# A nanobody against an Arthrobacter EthD domain protein

The target is an EthD domain-containing protein from an unclassified Arthrobacter, possibly one domain of it: MPTSIYFVQTNAVGGEDEEFNHWYDNVHLPEILQIPGFVAAQRFEFDAEATTAPAPDYRYVAVYEVEGSGAEAAAALRRAIPLLQMSETLDASRSLVLYKAITDRIVAP

The starting binder is a nanobody: EVQLQESGGGLVQAGGSLRLSCAASGRTSSLDYMGWFRQAPGKEREFVAEIILNSGDTYYADSVKGRFTISRDNAKNTVYLQMNSLKPEDTAVYYCAAWGIYRTFSLYWGQGTQVTVSS

Computed backbone of the complex, before any changes:
Amino acid sequence: MPTSIYFVQTNAVGGEDEEFNHWYDNVHLPEILQIPGFVAAQRFEFDAEATTAPAPDYRYVAVYEVEGSGAEAAAALRRAIPLLQMSETLDASRSLVLYKAITDRIVAP
Amino acid sequence: EVQLQESGGGLVQAGGSLRLSCAASGRTSSLDYMGWFRQAPGKEREFVAEIILNSGDTYYADSVKGRFTISRDNAKNTVYLQMNSLKPEDTAVYYCAAWGIYRTFSLYWGQGTQVTVSS
């Protein structure tokens, strides 16, 4: 059961989505999941076909589930970031926010 | 752009001390952290020490805790690594790094400075 999530919003550099997603899925996610406290991840893309909402500032979201101390996971991530294999296809602008859980996971019956 | 320049490496006997310096220049306003990493021959680069630029808080790898001290010149974007009680296992190229992670990812590395600890 996660105690927190990292909610990460990103874009690919224009025209580079295929290489960006390949790197993210096959290199980046596995590296993040080796960081102490990071136990699961799922990526999402804005679904323009399913909604009439205006396009968001970020096309992609990664949700990382964190167990244990959120503060310790944040510190571990901070120290790991310089060692990660980063892609030039990742747009430099991003949002990276830690949210703590305020409920248990609730499942539909 | 940010440029990082390390200095202070060299050859020293086990038990000795060295002090590394890293001067940051350029557009440093987006940086959140500075720190030191090292890479021994045939091994992956590893974290050594960091300082949070806003608060001055410091953190160390377990292997150097109590022997190494990271510090910052308050008037400059310069950080130091005081390395005491050096061991042959500390032999590596030491790299200064500066990075920011919040709104804009940025990561800068220095060229590295060799530290060799002989027994």

Numbering runs sequentially along each chain, not by an antibody scheme. The site on the target has a helical part, with Arg78 and Arg79 beside the nonpolar Ile81, Pro82 and Leu83, and a loop carrying Met86, Leu90, Ala92 and Arg94 that leads into a strand at Ser95 and Leu96. The nanobody's CDR1 and CDR2 face the helical arginines, its framework covers Arg79, Pro82 and Leu83, and its CDR3 reaches from the helix to the loop.

All structures here are computed, and every statement about binding comes from a prediction for the interface, not a measurement. Each trial edits the template, meaning the best design so far.

## CDR3 and CDR1 at the loop and helix

Trial 1 changes the binder's Arg103 to Tyr, and the edit is predicted to be harmless. The arginine only grazes the target's Ala92, Ser93 and Arg94, and the tyrosine only grazes Arg94, so there seems little to lose or gain. The starting design remains the template.

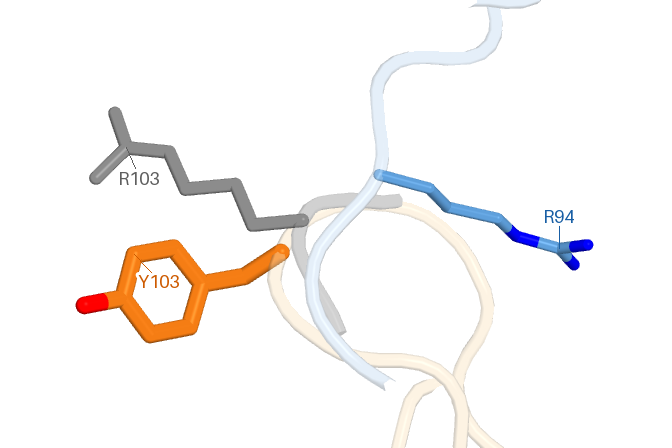
Arg103 to Tyr near the target's Arg94, with the old side chain gray, the new one orange and target residues blue. These views use one predicted model apiece and draw its polar contacts as dashes; the text follows the consensus of the predictions, so the two can differ.

In trial 2, Trp99 to Glu makes the nanobody much less likely to bind, by the model. The CDR3 tryptophan lies against the target's Pro82 and hydrogen-bonds to the backbone of Arg78. With glutamate, no reliable bound arrangement emerges. Plausibly, a carboxylate can replace neither the broad ring on the proline nor the indole's hydrogen-bond donor.

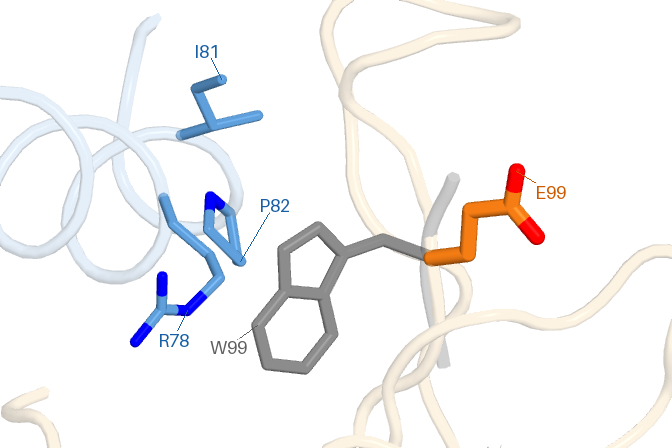
Trp99 to Glu, with the variant laid onto the earlier design's pose beside the target's Arg78, Ile81 and Pro82.

Trial 3 takes Tyr33 to Phe in CDR1, and the predicted effect is strongly positive. Both rings rest on the target's Arg78, and the new contacts appear elsewhere. The binder's Tyr59 now meets Arg78, its Phe105 reaches Leu90, and its Tyr102 forms a backbone hydrogen bond with Leu96. Removing the hydroxyl may let the whole nanobody seat more closely. This design becomes the template.

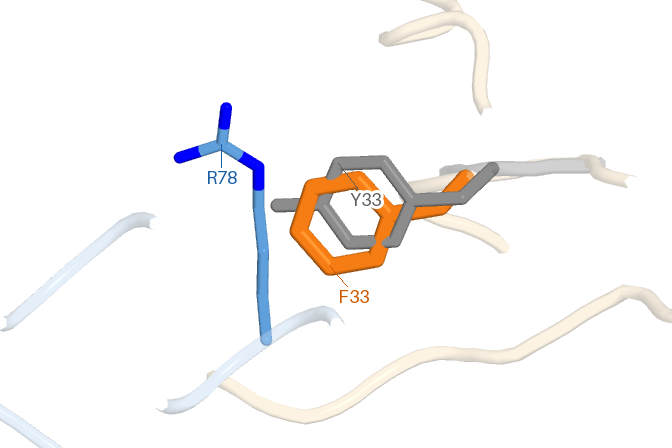
Tyr33 to Phe beside the target's Arg78.

## CDR3 along the target's strand

With Tyr102 to Asp, trial 4 is expected to give a much weaker binder. In the template, this tyrosine pairs its backbone with the target's Leu96 and also packs against that residue. Aspartate holds no lasting contact, and the binder's Phe105 lets go of Leu90. A short, charged side chain is probably a poor partner for leucine.

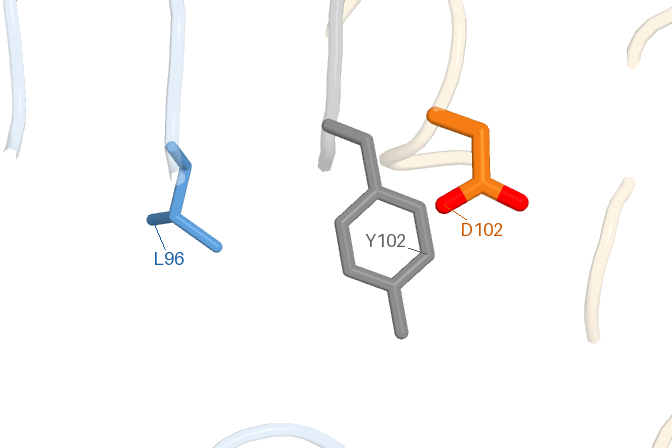
Tyr102 to Asp next to the target's Leu96.

Trial 5, Arg103 to Ile, is predicted to be harmful. In the current template, Arg103 makes a backbone hydrogen bond with the target's Arg94. Isoleucine loses it, and neighbouring Tyr102 releases Leu96, while the binder's Ile101 trades Arg78 for Leu96. The side chain may therefore influence how this stretch of backbone lies.

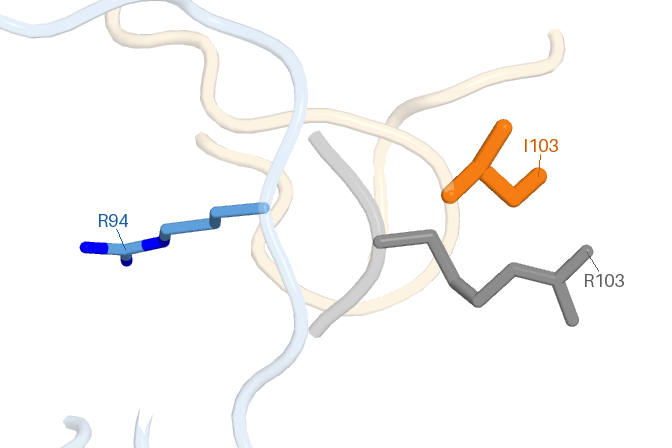
Arg103 to Ile next to the target's Arg94.

For Tyr102 to His, in trial 6, the predicted effect is strongly negative. Histidine keeps a ring but has no stable contact with the target. The hydrogen bonds from the binder's Ile101 and Arg103 to Arg94 disappear too, as does the contact of Phe105 with Leu90, suggesting that this part of CDR3 holds together as a unit.

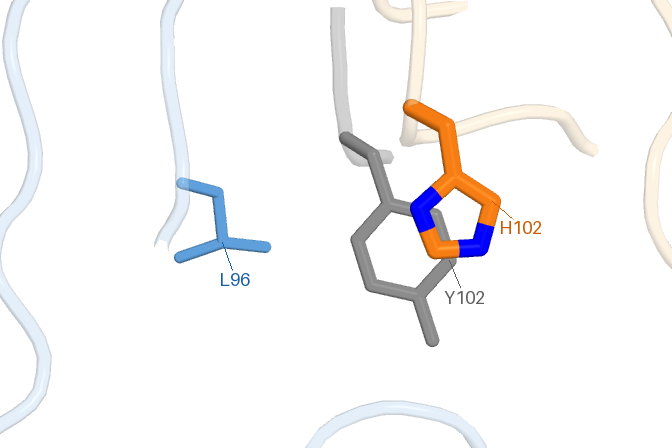
Tyr102 to His, shown with the target's Leu96.

Trial 7 tries Tyr102 to Ile, which is far less likely to bind, by the model. Although isoleucine should suit a leucine partner, it leaves the target's Leu96 and merely brushes Arg94. Both flanking binder residues again lose their hydrogen bonds to Arg94, and Ile101 comes off Arg78.

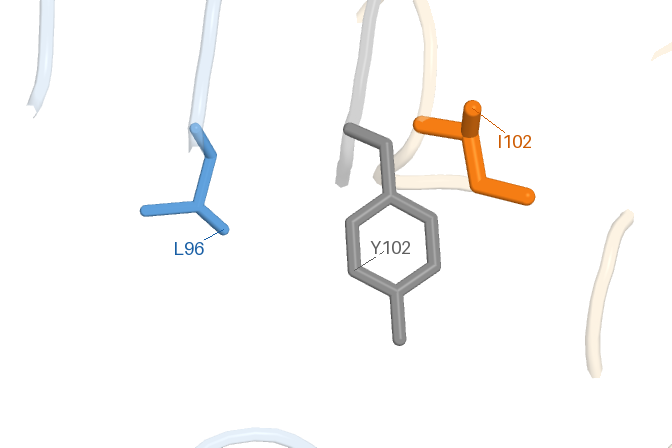
Tyr102 to Ile near the target's Leu96.

Tyr102 to Met, in trial 8, is predicted to be very harmful. The flexible methionine finds no lasting hold, and the binder also loses the contacts of Tyr59 with Arg78, Ile101 with Arg94 and Phe105 with Leu90. Hydrophobicity alone does not seem to be enough here.

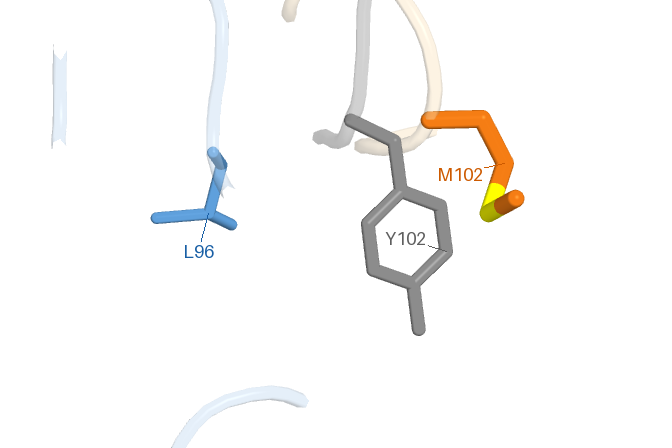
Tyr102 to Met beside the target's Leu96.

## CDR3 between helix, loop and strand

Trial 9 changes Leu107 to Ile, giving what is expected to be a weaker binder. The leucine sits on the target's Pro82. Isoleucine keeps that contact and adds Ile81, while the binder's Phe105 gains packing on Ala92. However, its Tyr59 and Ile101 both leave Arg78, and Ile101 loses its hydrogen bond to Arg94. Branching closer to the backbone may shift the fit, at a cost greater than the local gain.

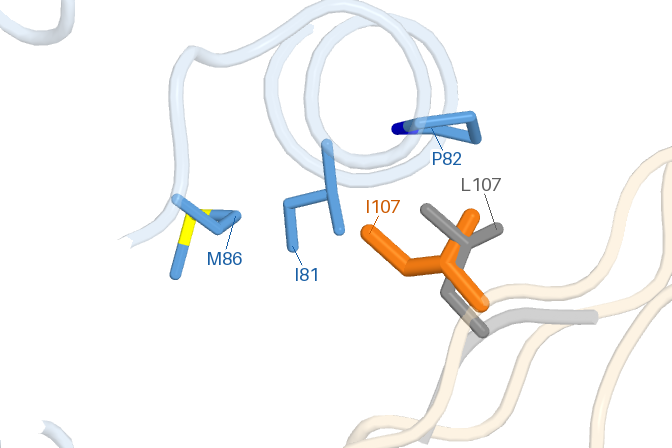
Leu107 to Ile with the target's Ile81, Pro82 and Met86.

Trial 10 repeats Arg103 to Tyr, now on the Phe33 template, and the predicted effect is negative. The backbone bond to the target's Arg94 goes, along with the hold of Tyr102 on Leu96 and of Ile101 on Arg78. An edit that looked neutral in trial 1 probably matters now because there is a backbone pairing to disturb.

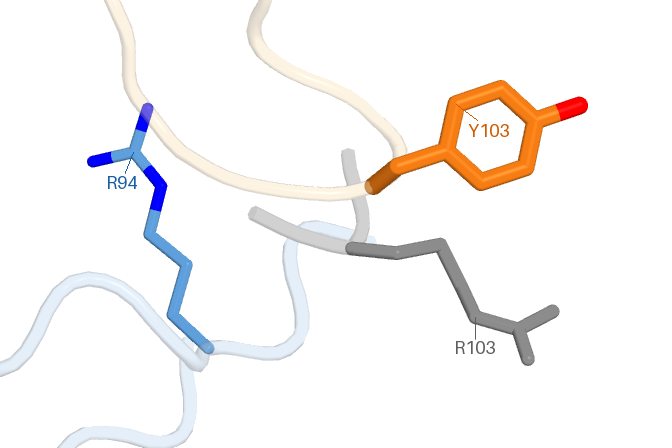
Arg103 to Tyr beside the target's Arg94.

After Phe105 to Val, in trial 11, the nanobody is less likely to bind, by the model. The phenyl ring packs among the target's Ile81, Met86, Leu90 and Arg94. Valine keeps the backbone bond to Ala92 and touches Ala92 and Arg94, but appears too short for the hydrophobic trio. The backbone bonds of the binder's Tyr102 and Arg103 are lost as well.

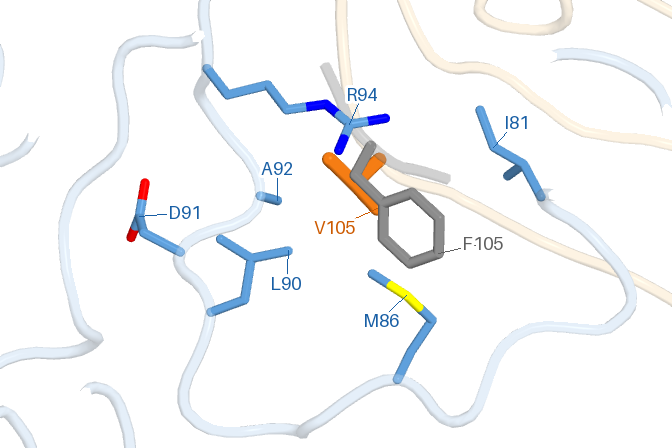
Phe105 to Val among the target's Ile81, Met86, Leu90, Ala92 and Arg94.

Trial 12, Ile101 to Trp, is expected to yield a far weaker binder. The isoleucine packs against the target's Arg78 and Ile81 and makes a backbone hydrogen bond to Arg94. Tryptophan keeps that bond and Ile81, and exchanges Arg78 for Leu77, Arg94 and Leu96. Yet the binder's Tyr102 is parted from Leu96 and its Phe105 from Leu90, as though the large ring wins contacts by displacing its neighbours.

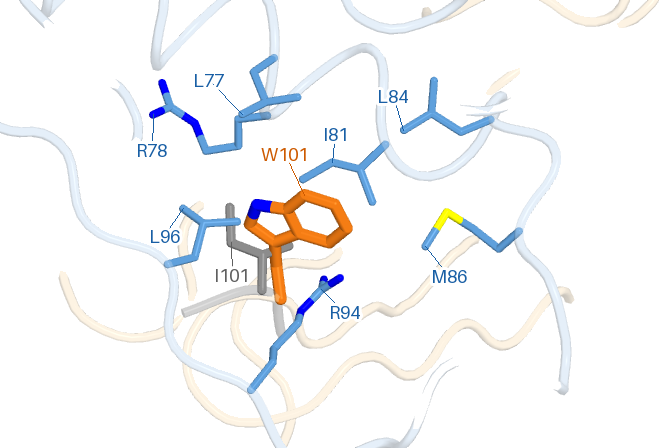
Ile101 to Trp among the target's Leu77, Arg78, Ile81, Arg94 and Leu96.

In trial 13 the edit is Tyr102 to Phe, and its predicted effect is strongly negative. Only a hydroxyl is removed, but the residue leaves the target's Leu96 and scarcely reaches Arg94. The binder's Ile101 moves onto Leu96, giving up Arg78 and its bond to Arg94, and Phe105 loses Leu90. The hydroxyl seems to matter, though the contacts do not show why.

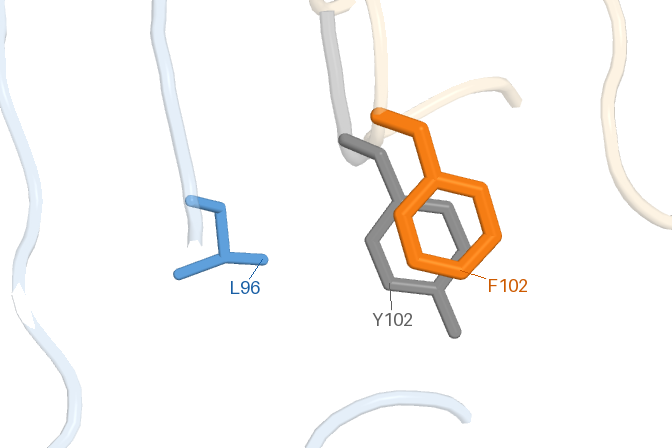
Tyr102 to Phe near the target's Leu96.

Ile101 to Gln, in trial 14, is predicted to be harmful. Glutamine preserves the packing on the target's Ile81 and the backbone bond to Arg94 but no longer meets Arg78. Together with the tryptophan result, this suggests a space suited to a compact, nonpolar side chain.

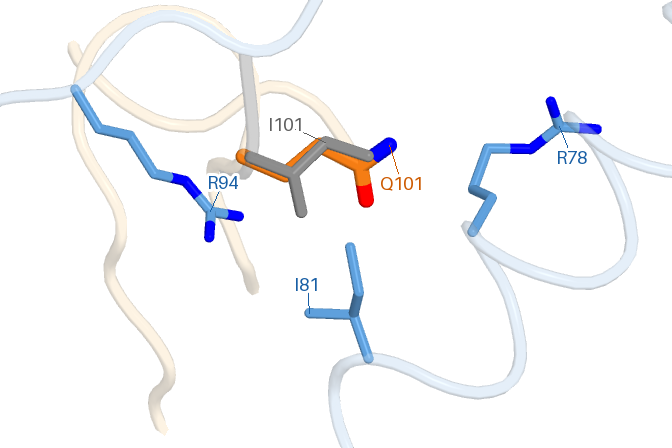
Ile101 to Gln with the target's Arg78, Ile81 and Arg94.

Trial 15 makes Arg103 to Asn and leaves the nanobody about as likely to bind, by the model. Asparagine keeps the backbone hydrogen bond with the target's Arg94, which isoleucine and tyrosine lose. The pairing thus appears to count for more than the arginine's charge or length. The template keeps Arg103.

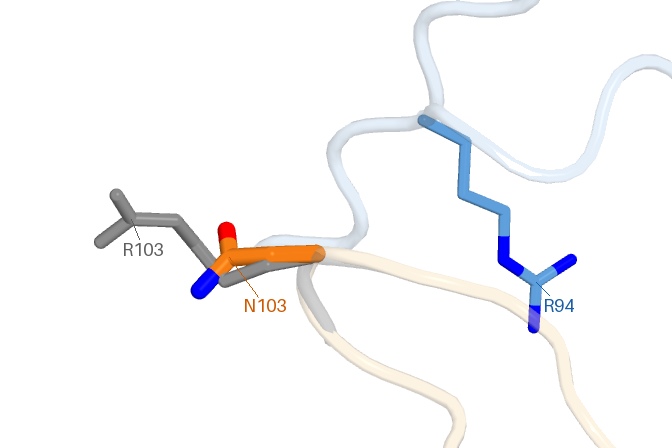
Arg103 to Asn alongside the target's Arg94.

With Phe105 to Leu, trial 16 is expected to produce a weaker binder. Leucine retains the backbone bond to the target's Ala92 and packs on Arg94 but, like valine, misses Ile81, Met86 and Leu90. The binder's Tyr102 again releases Leu96, which Ile101 picks up. Filling this patch seems to need the reach of the ring.

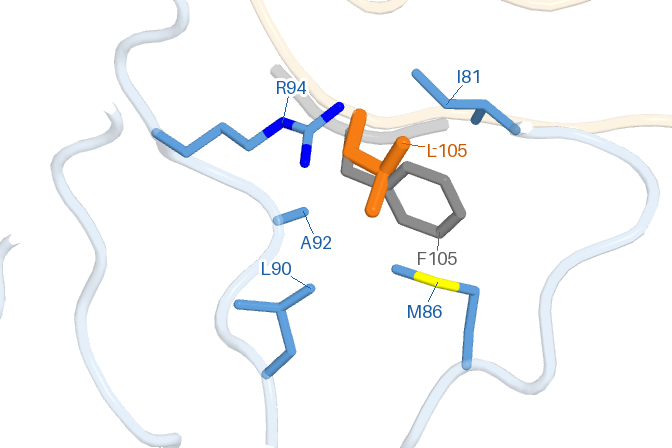
Phe105 to Leu among the target's Ile81, Met86, Leu90, Ala92 and Arg94.

Trial 17 changes Tyr102 to Trp, which is predicted to be very harmful. The larger ring makes no persistent contact, and the binder's Ile101 and Phe105 lose their links to Arg94 and Leu90, respectively. Since histidine and phenylalanine fare similarly, the preference appears to be for tyrosine itself, not just any aromatic ring.

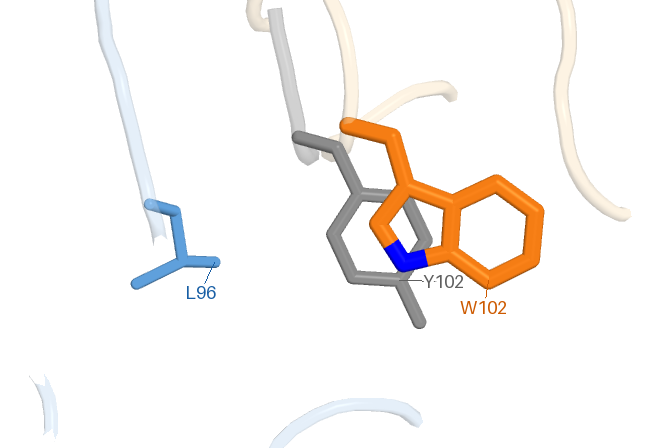
Tyr102 to Trp next to the target's Leu96.

## CDR2 and CDR1 at the helical arginines

For trial 18, Tyr59 to Asp in CDR2, the predicted effect is positive. The tyrosine packs against the target's Arg78, whereas aspartate forms a salt bridge with Arg79. Pairing charges on this basic face probably outweighs the lost ring contact. Asp59 joins Phe33 in the new template.

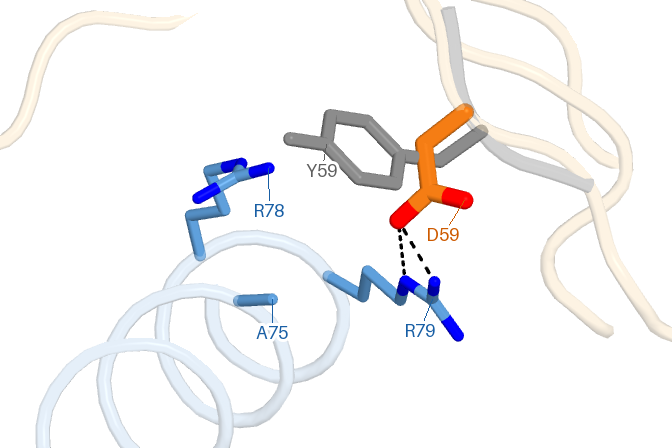
Tyr59 to Asp with the target's Ala75, Arg78 and Arg79.

Trial 19 takes Phe33 to Met, and the result is expected to be a stronger binder. Methionine still packs on the target's Arg78, and the binder's Ile52 now does so too. A slimmer, flexible side chain may fit around the arginine and leave room for that neighbour. The edit is kept.

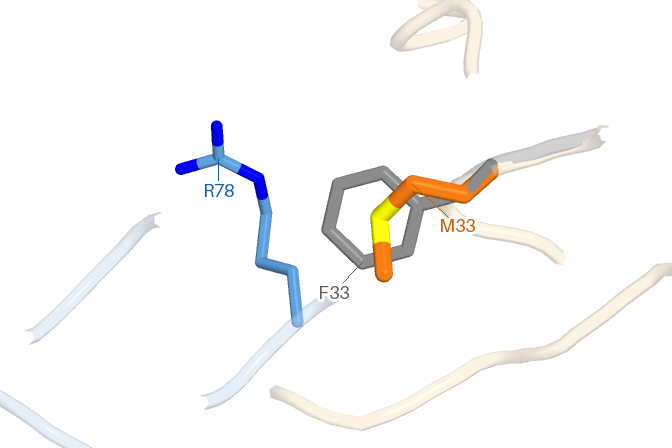
Phe33 to Met beside the target's Arg78.

## What the target wants

The best design overall carries Tyr33 to Met, by way of Phe, and Tyr59 to Asp. Its interface is modelled with confidence, and it is far more likely to bind than the starting nanobody, by the model.

Its sequence is: EVQLQESGGGLVQAGGSLRLSCAASGRTSSLDMMGWFRQAPGKEREFVAEIILNSGDTDYADSVKGRFTISRDNAKNTVYLQMNSLKPEDTAVYYCAAWGIYRTFSLYWGQGTQVTVSS

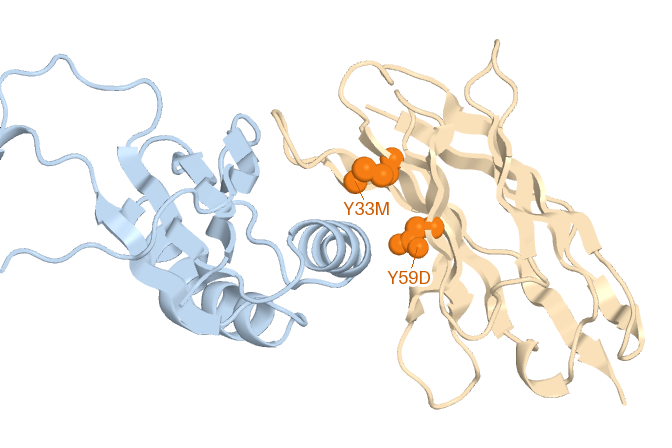
The whole final complex, with the target pale blue, the binder pale orange and the side chains that differ from the start as orange spheres.

On the helix, the predictions favor nonpolar packing around the target's Arg78, with methionine at binder position 33 preferred to phenylalanine, and phenylalanine to tyrosine. Acidic partners complete this face, with the binder's Glu50 bridging to Arg78 and its Asp59 to Arg79. Trp99 and Leu107 cover the target's Pro82, supported by the untested framework residues Phe37 and Trp109.

Along the loop and strand, the predictions favor a CDR3 that keeps its backbone hydrogen bonds to the target's Ala92, Arg94 and Leu96. That means a compact isoleucine at binder position 101, tyrosine specifically at 102, arginine or asparagine at 103, and phenylalanine at 105 to reach the target's Ile81, Met86 and Leu90.

They disfavor glutamate at binder position 99, tryptophan or glutamine at 101, every tested replacement at 102, isoleucine or tyrosine at 103, smaller aliphatic residues at 105 and isoleucine at 107. Extra contacts at one position are not expected to help when they come at the expense of its neighbours' hold on the target.